Side-chain substitutions in a minibinder against a Knr4/Smi1-like protein

The target is a bacterial Knr4/Smi1-like domain-containing protein.

Target sequence: MNDINELRNKYISLYDDVDGVSKDYLDKIEQDLKVKLPEDFREISRFYGGGDIGGKSIHSFVFSDPTNLLGETLRIREAVGLPNRMVVIAEEDMSVIVMDTENKPSIIWIDSVEVTKLDKQDFISKPDVWDDFSDFFNYLLDEEEEERNNI

Starting minibinder sequence: SERRRRLEAEAERLQQRAAALMRSRGVPEADVRAFEQRSKDRFGALAAVAGDEEVVLIVREYRDTLRAIRRLR

Folding the sequences together gives this model.
Amino acid sequence: MNDINELRNKYISLYDDVDGVSKDYLDKIEQDLKVKLPEDFREISRFYGGGDIGGKSIHSFVFSDPTNLLGETLRIREAVGLPNRMVVIAEEDMSVIVMDTENKPSIIWIDSVEVTKLDKQDFISKPDVWDDFSDFFNYLLDEEEEERNNI
Amino acid sequence: SERRRRLEAEAERLQQRAAALMRSRGVPEADVRAFEQRSKDRFGALAAVAGDEEVVLIVREYRDTLRAIRRLR
Repeated sequence: MNDINELRNKYISLYDDVDGVSKDYLDKIEQDLKVKLPEDFREISRFYGGGDIGGKSIHSFVFSDPTNLLGETLRIREAVGLPNRMVVIAEEDMSVIVMDTENKPSIIWIDSVEVTKLDKQDFISKPDVWDDFSDFFNYLLDEEEEERNNI
Repeated sequence: SERRRRLEAEAERLQQRAAALMRSRGVPEADVRAFEQRSKDRFGALAAVAGDEEVVLIVREYRDTLRAIRRLR
């Protein structure tokens, strides 16, 4: 797990604001999805509520927003039977990024065609993985910084 | 740009090849069309072919091509 204070400082250096979400939003997500959100995710949520970062569009943590973590997780659960321990945090062209709230590696970036394999993890093509959300968030911050330096 | 046009043509070829294989595997036409349109309903077709290595690898290549297009300015 990365140092949350270092991640917050790095985020602020790139974005100027600390628009997180209240605890009540996270509690609602836990209640409706029947999961326990990882502590590092909750800590990062205090200054980051989803959005564009590192070339990815992370679903909003605010469940009243049109594309949000709660609604998209419920949609994918219905569509393909996503394991209930998993939360969908992003959907890119032909790929999905999920957070396994119980096991490691917690972050799994998988091709959409293999999303039904998340329970048994019998992938034909290896997914990209991170041990936890703080590691993934650091990766996103590094990607954002690299993207800006290539302008 | 020429690079964008080339990548878009490759993505279309990969999508059409994947769709043709899905049809040959008996995937219902409505599901194949959802895949072709990249709609939120595309998971029916994708789930039906998840065990088919040839289709999975083509869809992976399609994904990689779409990502390359996204990174262009």

Every statement about binding rests on a prediction, with structures and outcomes alike computed rather than measured.

The starting binder serves as the template, the best design so far, on which substitutions are made. Changing its Leu66 to Phe and Arg73 to Tyr is predicted to impair binding severely. In the template, Leu66 in helix 4 rests against target Asp93, while the terminal Arg73 only grazes target Glu147 and Asn150. The new design cannot be placed reliably, so contacts offer no explanation.

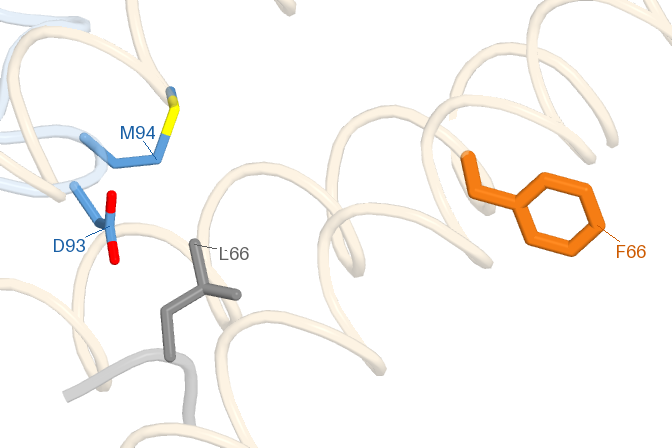
Binder Leu66 to Phe, overlaid on the template's pose near target Asp93 and Met94, with the old side chain gray, the new one orange and target residues blue. Throughout, dashed lines are the polar contacts of just the one model drawn; the text follows the consensus of the predictions, so the two can differ.

A design combining Leu46 to Phe, Val56 to Leu and Arg60 to Thr is strongly disfavored by the calculation. In the template, Leu46 and Val56 both touch target Val113, and Arg60 forms a salt bridge with target Asp111. No dependable complex emerges, and this design cannot distinguish crowding from the loss of charge.

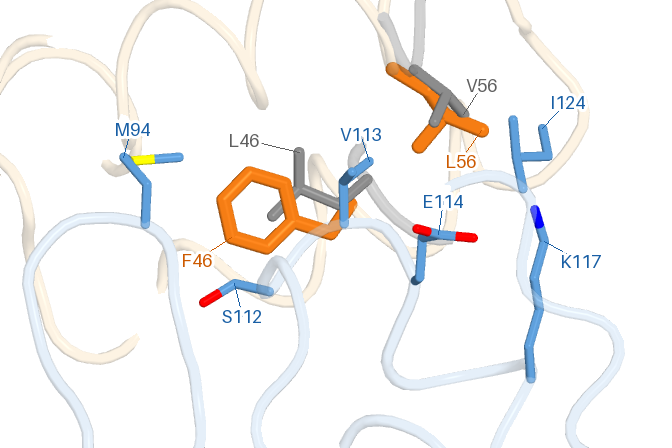
Binder Val56 to Leu and Leu46 to Phe, with target Met94, Val113 and Ile124.

With Lys40 to Asn and Phe43 to Met, the binder is less likely to bind, by the model. Loop residue 40 loses its salt bridge to target Glu72. Phe43, in helix 3, lies among target Ile76, Val80, Glu91, Val96, Ser112 and Val115, whereas methionine reaches only Ile76 and Ser112. Poorer filling of this largely hydrophobic pocket may contribute, as may the lost bridge.

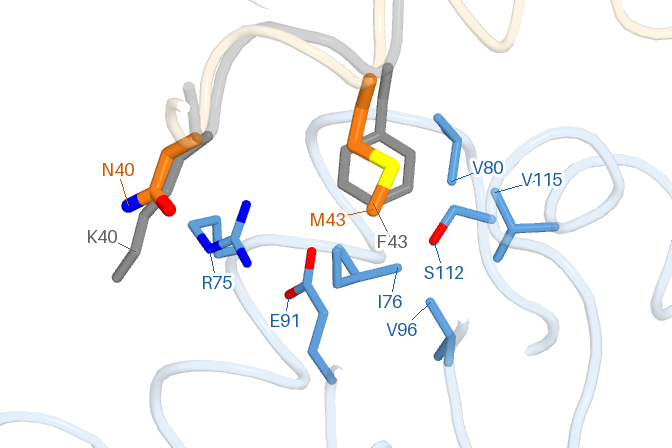
Binder Phe43 to Met and Lys40 to Asn, with target Arg75, Ile76, Val80 and Val115.

The calculation heavily disfavors Arg42 to Tyr together with Arg70 to Ala. The template's Arg42 pairs with target Glu91, and its Arg70 with target Glu92 and Asp93. Removing both charges opposite this acidic stretch may be why the design finds no convincing placement.

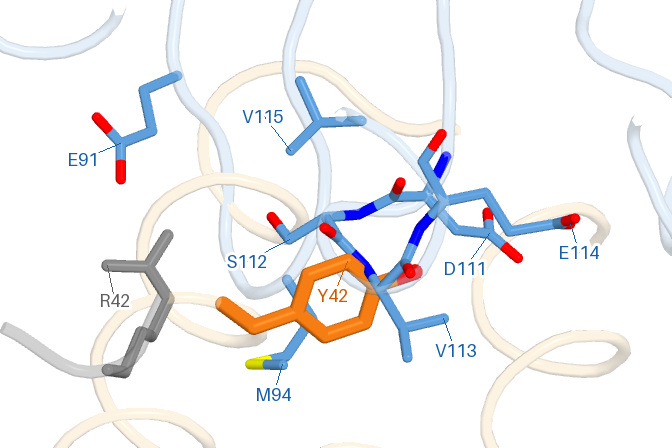
Binder Arg42 to Tyr, overlaid on the template's pose near target Glu91 and Met94.

Val56 to Leu, made alone, is predicted to impair binding greatly. This helix 4 valine fits against target Val113, Glu114 and Ile124, and with leucine no reliable complex is obtained. Since both side chains are hydrophobic, size or shape is the likely problem. This substitution could by itself account for the earlier design that contains it.

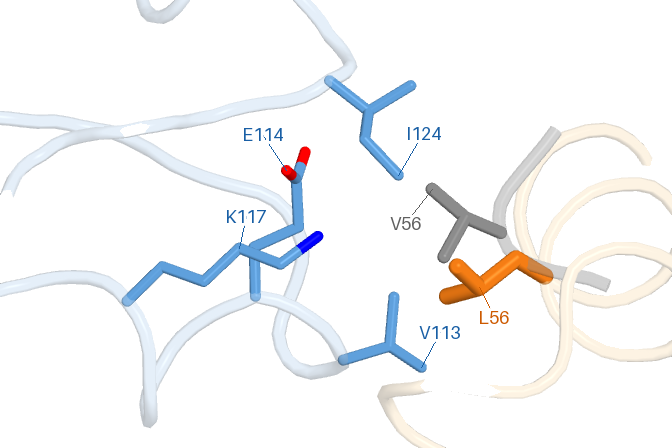
Binder Val56 to Leu, with target Val113, Glu114, Lys117 and Ile124.

Pairing Leu46 to Ser with Leu66 to Tyr is disfavored by the calculation. Serine gains a hydrogen bond to the backbone of target Ser112 but gives up leucine's packing on target Met94, while Tyr66 still meets target Asp93. Binder Arg63 also stops packing against target Met94 and Asp111. The new polar bond may not repay the lost packing.

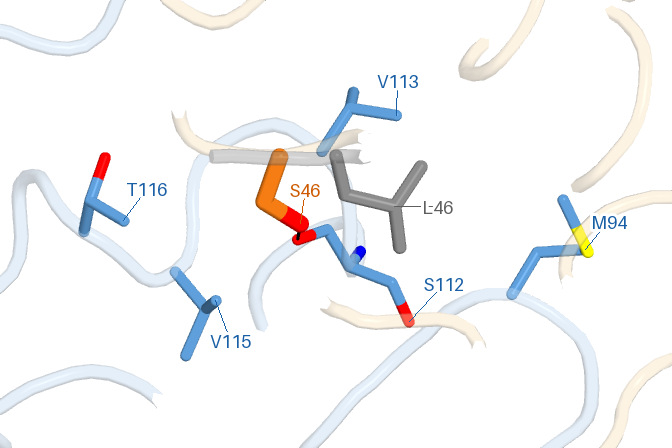
Binder Leu46 to Ser, with target Met94, Ser112 and Val113.

The single substitution Val59 to Leu makes the design much more likely to bind, by the model. Either residue touches target Val113 from helix 4, and the only added contact is binder Arg70 packing against target Asp93. Leucine may fill the space more closely, though the contacts hardly explain so large a gain. This design becomes the template.

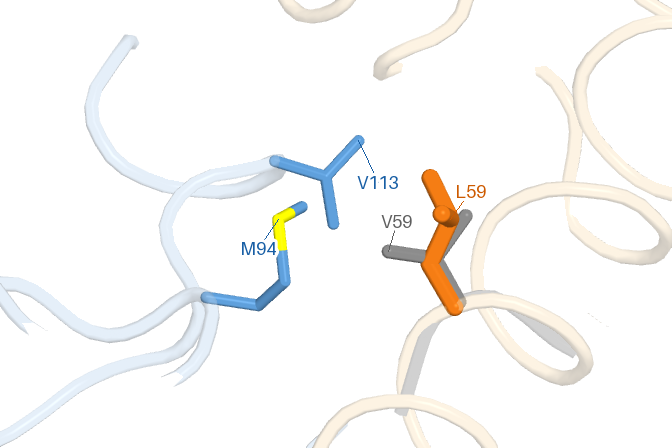
Binder Val59 to Leu, with target Met94 and Val113.

Together, Lys40 to Pro, Arg42 to Glu and Leu46 to Tyr leave predicted binding about the same. The salt bridges to target Glu72 and Glu91 disappear, while Tyr46 keeps leucine's contacts with target Met94, Ser112 and Val113. Both bridges therefore seem dispensable, unless the substitutions offset one another. The template is retained.

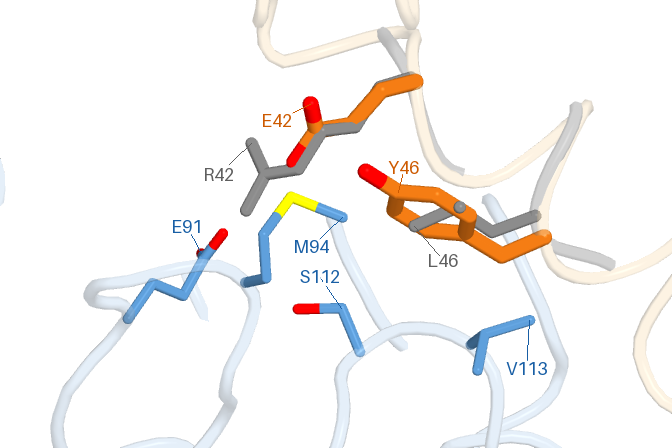
Binder Leu46 to Tyr and Arg42 to Glu, with target Glu91, Met94, Ser112 and Val113.

Glu36 to Gln with Gly51 to Asp is predicted to improve binding. Binder residue 36, in helix 2, has no lasting target contact in either form. Asp51, however, gives its loop a salt bridge to target Lys117 that glycine cannot make, the more plausible source of the gain. Both substitutions enter the template.

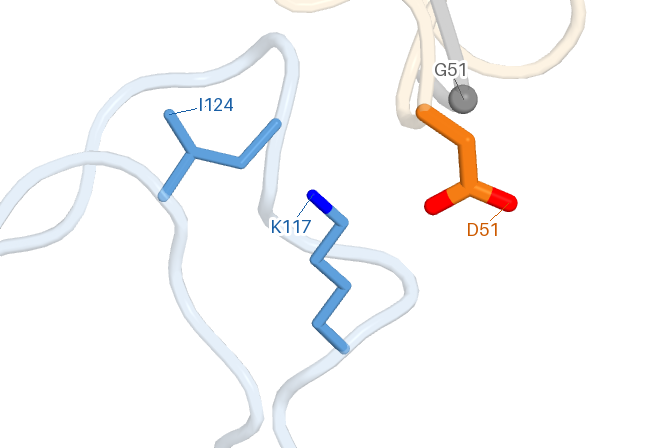
Binder Gly51 to Asp, with target Lys117 and Ile124.

In the same loop, Ala50 to Val and Asp51 to Ala give a design far less likely to bind, by the model. Val50 leans on target Lys117, but both the backbone hydrogen bond and the salt bridge to that lysine are gone. Nonpolar contact appears a poor replacement for them.

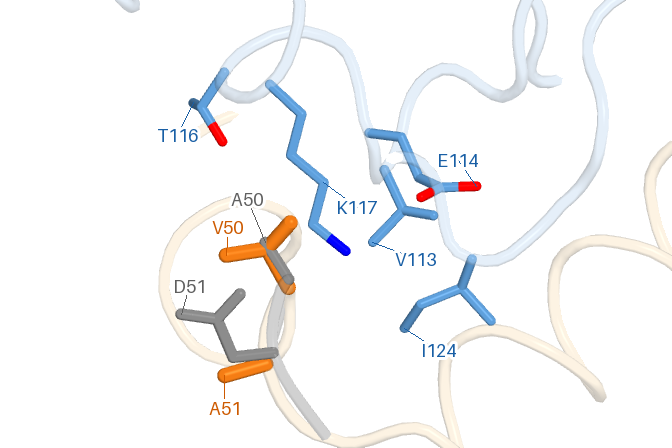
Binder Ala50 to Val and Asp51 to Ala, with target Thr116, Lys117 and Ile124.

The combination of Asp51 to Val, Tyr62 to Ile and Arg67 to Met is sharply disfavored by the calculation. Ile62 still touches target Met94, but the bridge to target Lys117 is again lost. Met67 stays against target Trp109 while forfeiting arginine's hydrogen bond to target Ser95 and salt bridge to target Asp128. These polar losses are a likely cause.

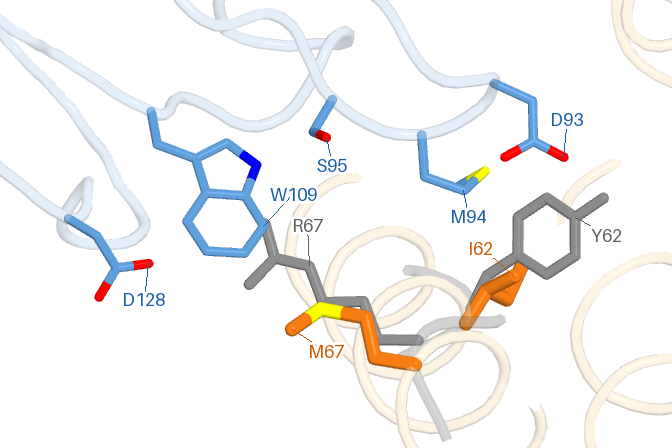
Binder Arg67 to Met and Tyr62 to Ile, with target Met94, Ser95, Trp109 and Asp128.

The calculation favors a design carrying Lys40 to Pro, Arg42 to Met and Phe43 to Tyr. Tyrosine keeps a ring against target Ile76, Val80 and Val115 and adds a hydrogen bond to target Glu91, formerly the partner of binder Arg42. Met42 settles on target Met94, and Pro40 merely brushes target Arg75. A ring with a polar tip plausibly suits a hydrophobic pocket bordered by an acid, although its effect is not isolated. All three substitutions pass into the template.

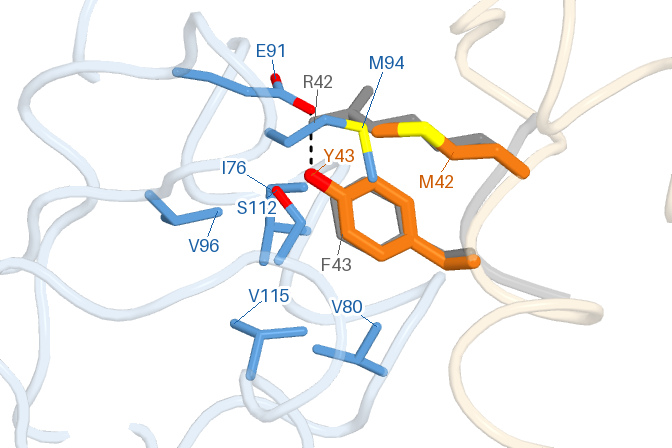
Binder Phe43 to Tyr and Arg42 to Met, with target Ile76, Val80, Glu91 and Met94.

Changing Tyr43 to Met and Val56 to Ile is predicted to impair binding. Met43 lacks the contacts with target Val80 and Glu91, Ile56 no longer touches target Glu114, and binder Arg60 loses its bridge to target Asp111. Either substitution could be responsible.

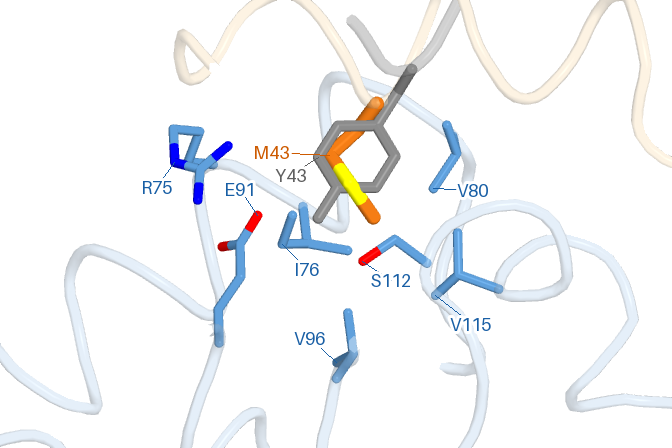
Binder Tyr43 to Met, with target Ile76, Val80, Glu91 and Val115.

With Tyr43 to Gln and Ala50 to Met, binding becomes much less likely, by the model. Glutamine preserves the hydrogen bond to target Glu91 but loses target Val80 and Val115, suggesting that the bond cannot stand in for the ring. Met50 keeps the backbone bond to target Lys117 and adds packing around it, though its bulk may carry a cost too.

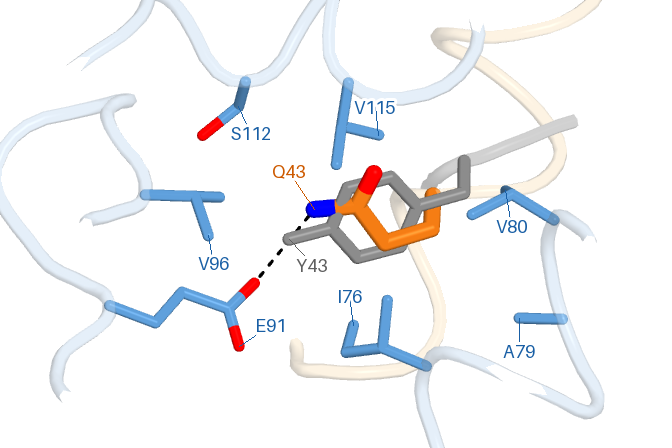
Binder Tyr43 to Gln, with target Ile76, Val80, Glu91 and Val115.

A large impairment of binding is predicted for Pro40 to Lys, Met42 to Leu and Arg60 to His. The design has no trustworthy bound arrangement. Since earlier templates carry Lys40, and leucine resembles methionine, suspicion falls on binder position 60. A shorter, mostly neutral histidine is unlikely to reproduce arginine's bridge to target Asp111 and hydrogen bond to the backbone of target Lys126.

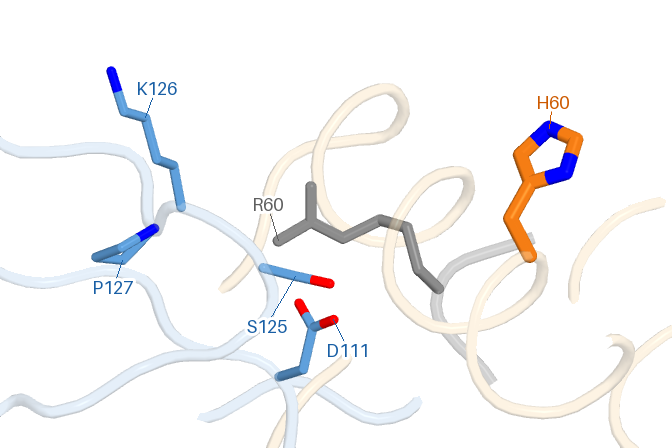
Binder Arg60 to His, overlaid on the template's pose near target Asp111, Ser125 and Lys126.

Leu46 to Ala, Arg60 to Phe and Leu66 to Ile are together strongly disfavored by the calculation. Phe60 lies against target Asp111, Glu114, Ile124 and Ser125 but cannot pair with either acid. Ala46 and Ile66 both lose target Met94, and the bridge from binder Asp51 to target Lys117 also breaks, so several losses may add up.

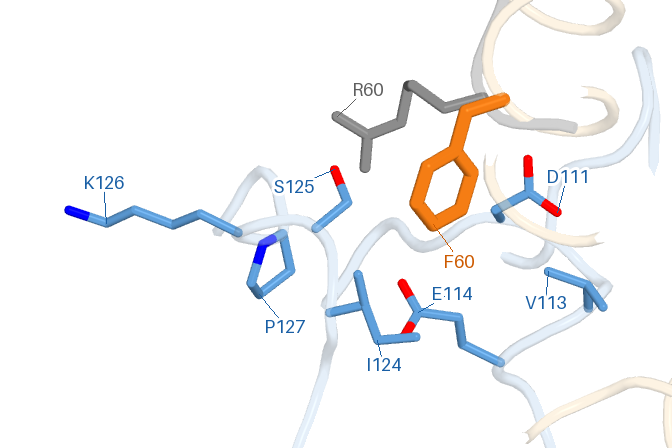
Binder Arg60 to Phe, with target Asp111, Glu114, Ile124 and Ser125.

Gln36 to Glu with Met42 to Leu is neither favored nor disfavored by the calculation. Binder residue 36 still makes no stable contact, and Leu42 only skims target Met94. Both positions appear tolerant, which supports attributing the earlier effects to binder Asp51 and His60. Neither substitution is kept.

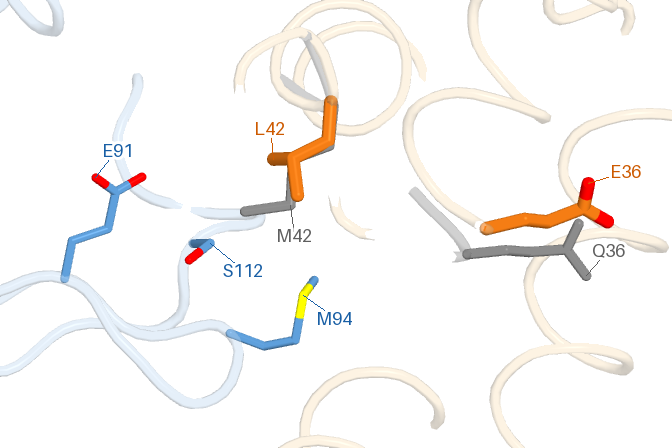
Binder Met42 to Leu and Gln36 to Glu, with target Glu91, Met94 and Ser112.

The best design overall thus carries Glu36 to Gln, Lys40 to Pro, Arg42 to Met, Phe43 to Tyr, Gly51 to Asp and Val59 to Leu. By the model, it is far more likely to bind than the starting design, and its interface is predicted with confidence.

Final sequence: SERRRRLEAEAERLQQRAAALMRSRGVPEADVRAFQQRSPDMYGALAAVADDEEVVLILREYRDTLRAIRRLR

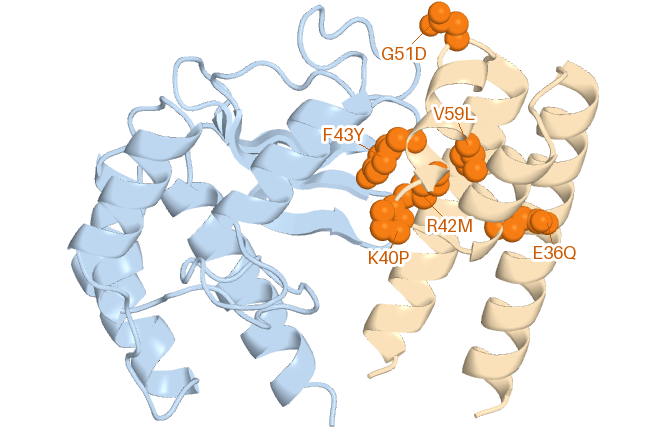
The whole final complex, with the target pale blue, the binder pale orange and the side chains that differ from the start as orange spheres.

Against this target, the predictions favor closely fitted hydrophobic side chains. The clearest evidence, from single substitutions, is for valine at binder position 56 and leucine at 59, both against target Val113. Combined substitutions point to an aromatic residue at binder position 43, in the pocket of target Ile76, Val80 and Val115, where tyrosine can also bond to target Glu91. Binder position 46 seems to need enough bulk to reach target Met94, as leucine and tyrosine do.

Around this packing, the predictions favor complementary charges: binder Asp51 against target Lys117, and binder Arg60, Arg67 and Arg70 against target Asp111, Asp128 and the Glu92–Asp93 pair, respectively, although none is tested alone. Binder positions 36, 40 and 42 appear permissive. The calculations argue against leucine at binder position 56 and, less directly, against removing the ring at 43, shrinking 46, enlarging Ala50 or neutralizing those paired charges.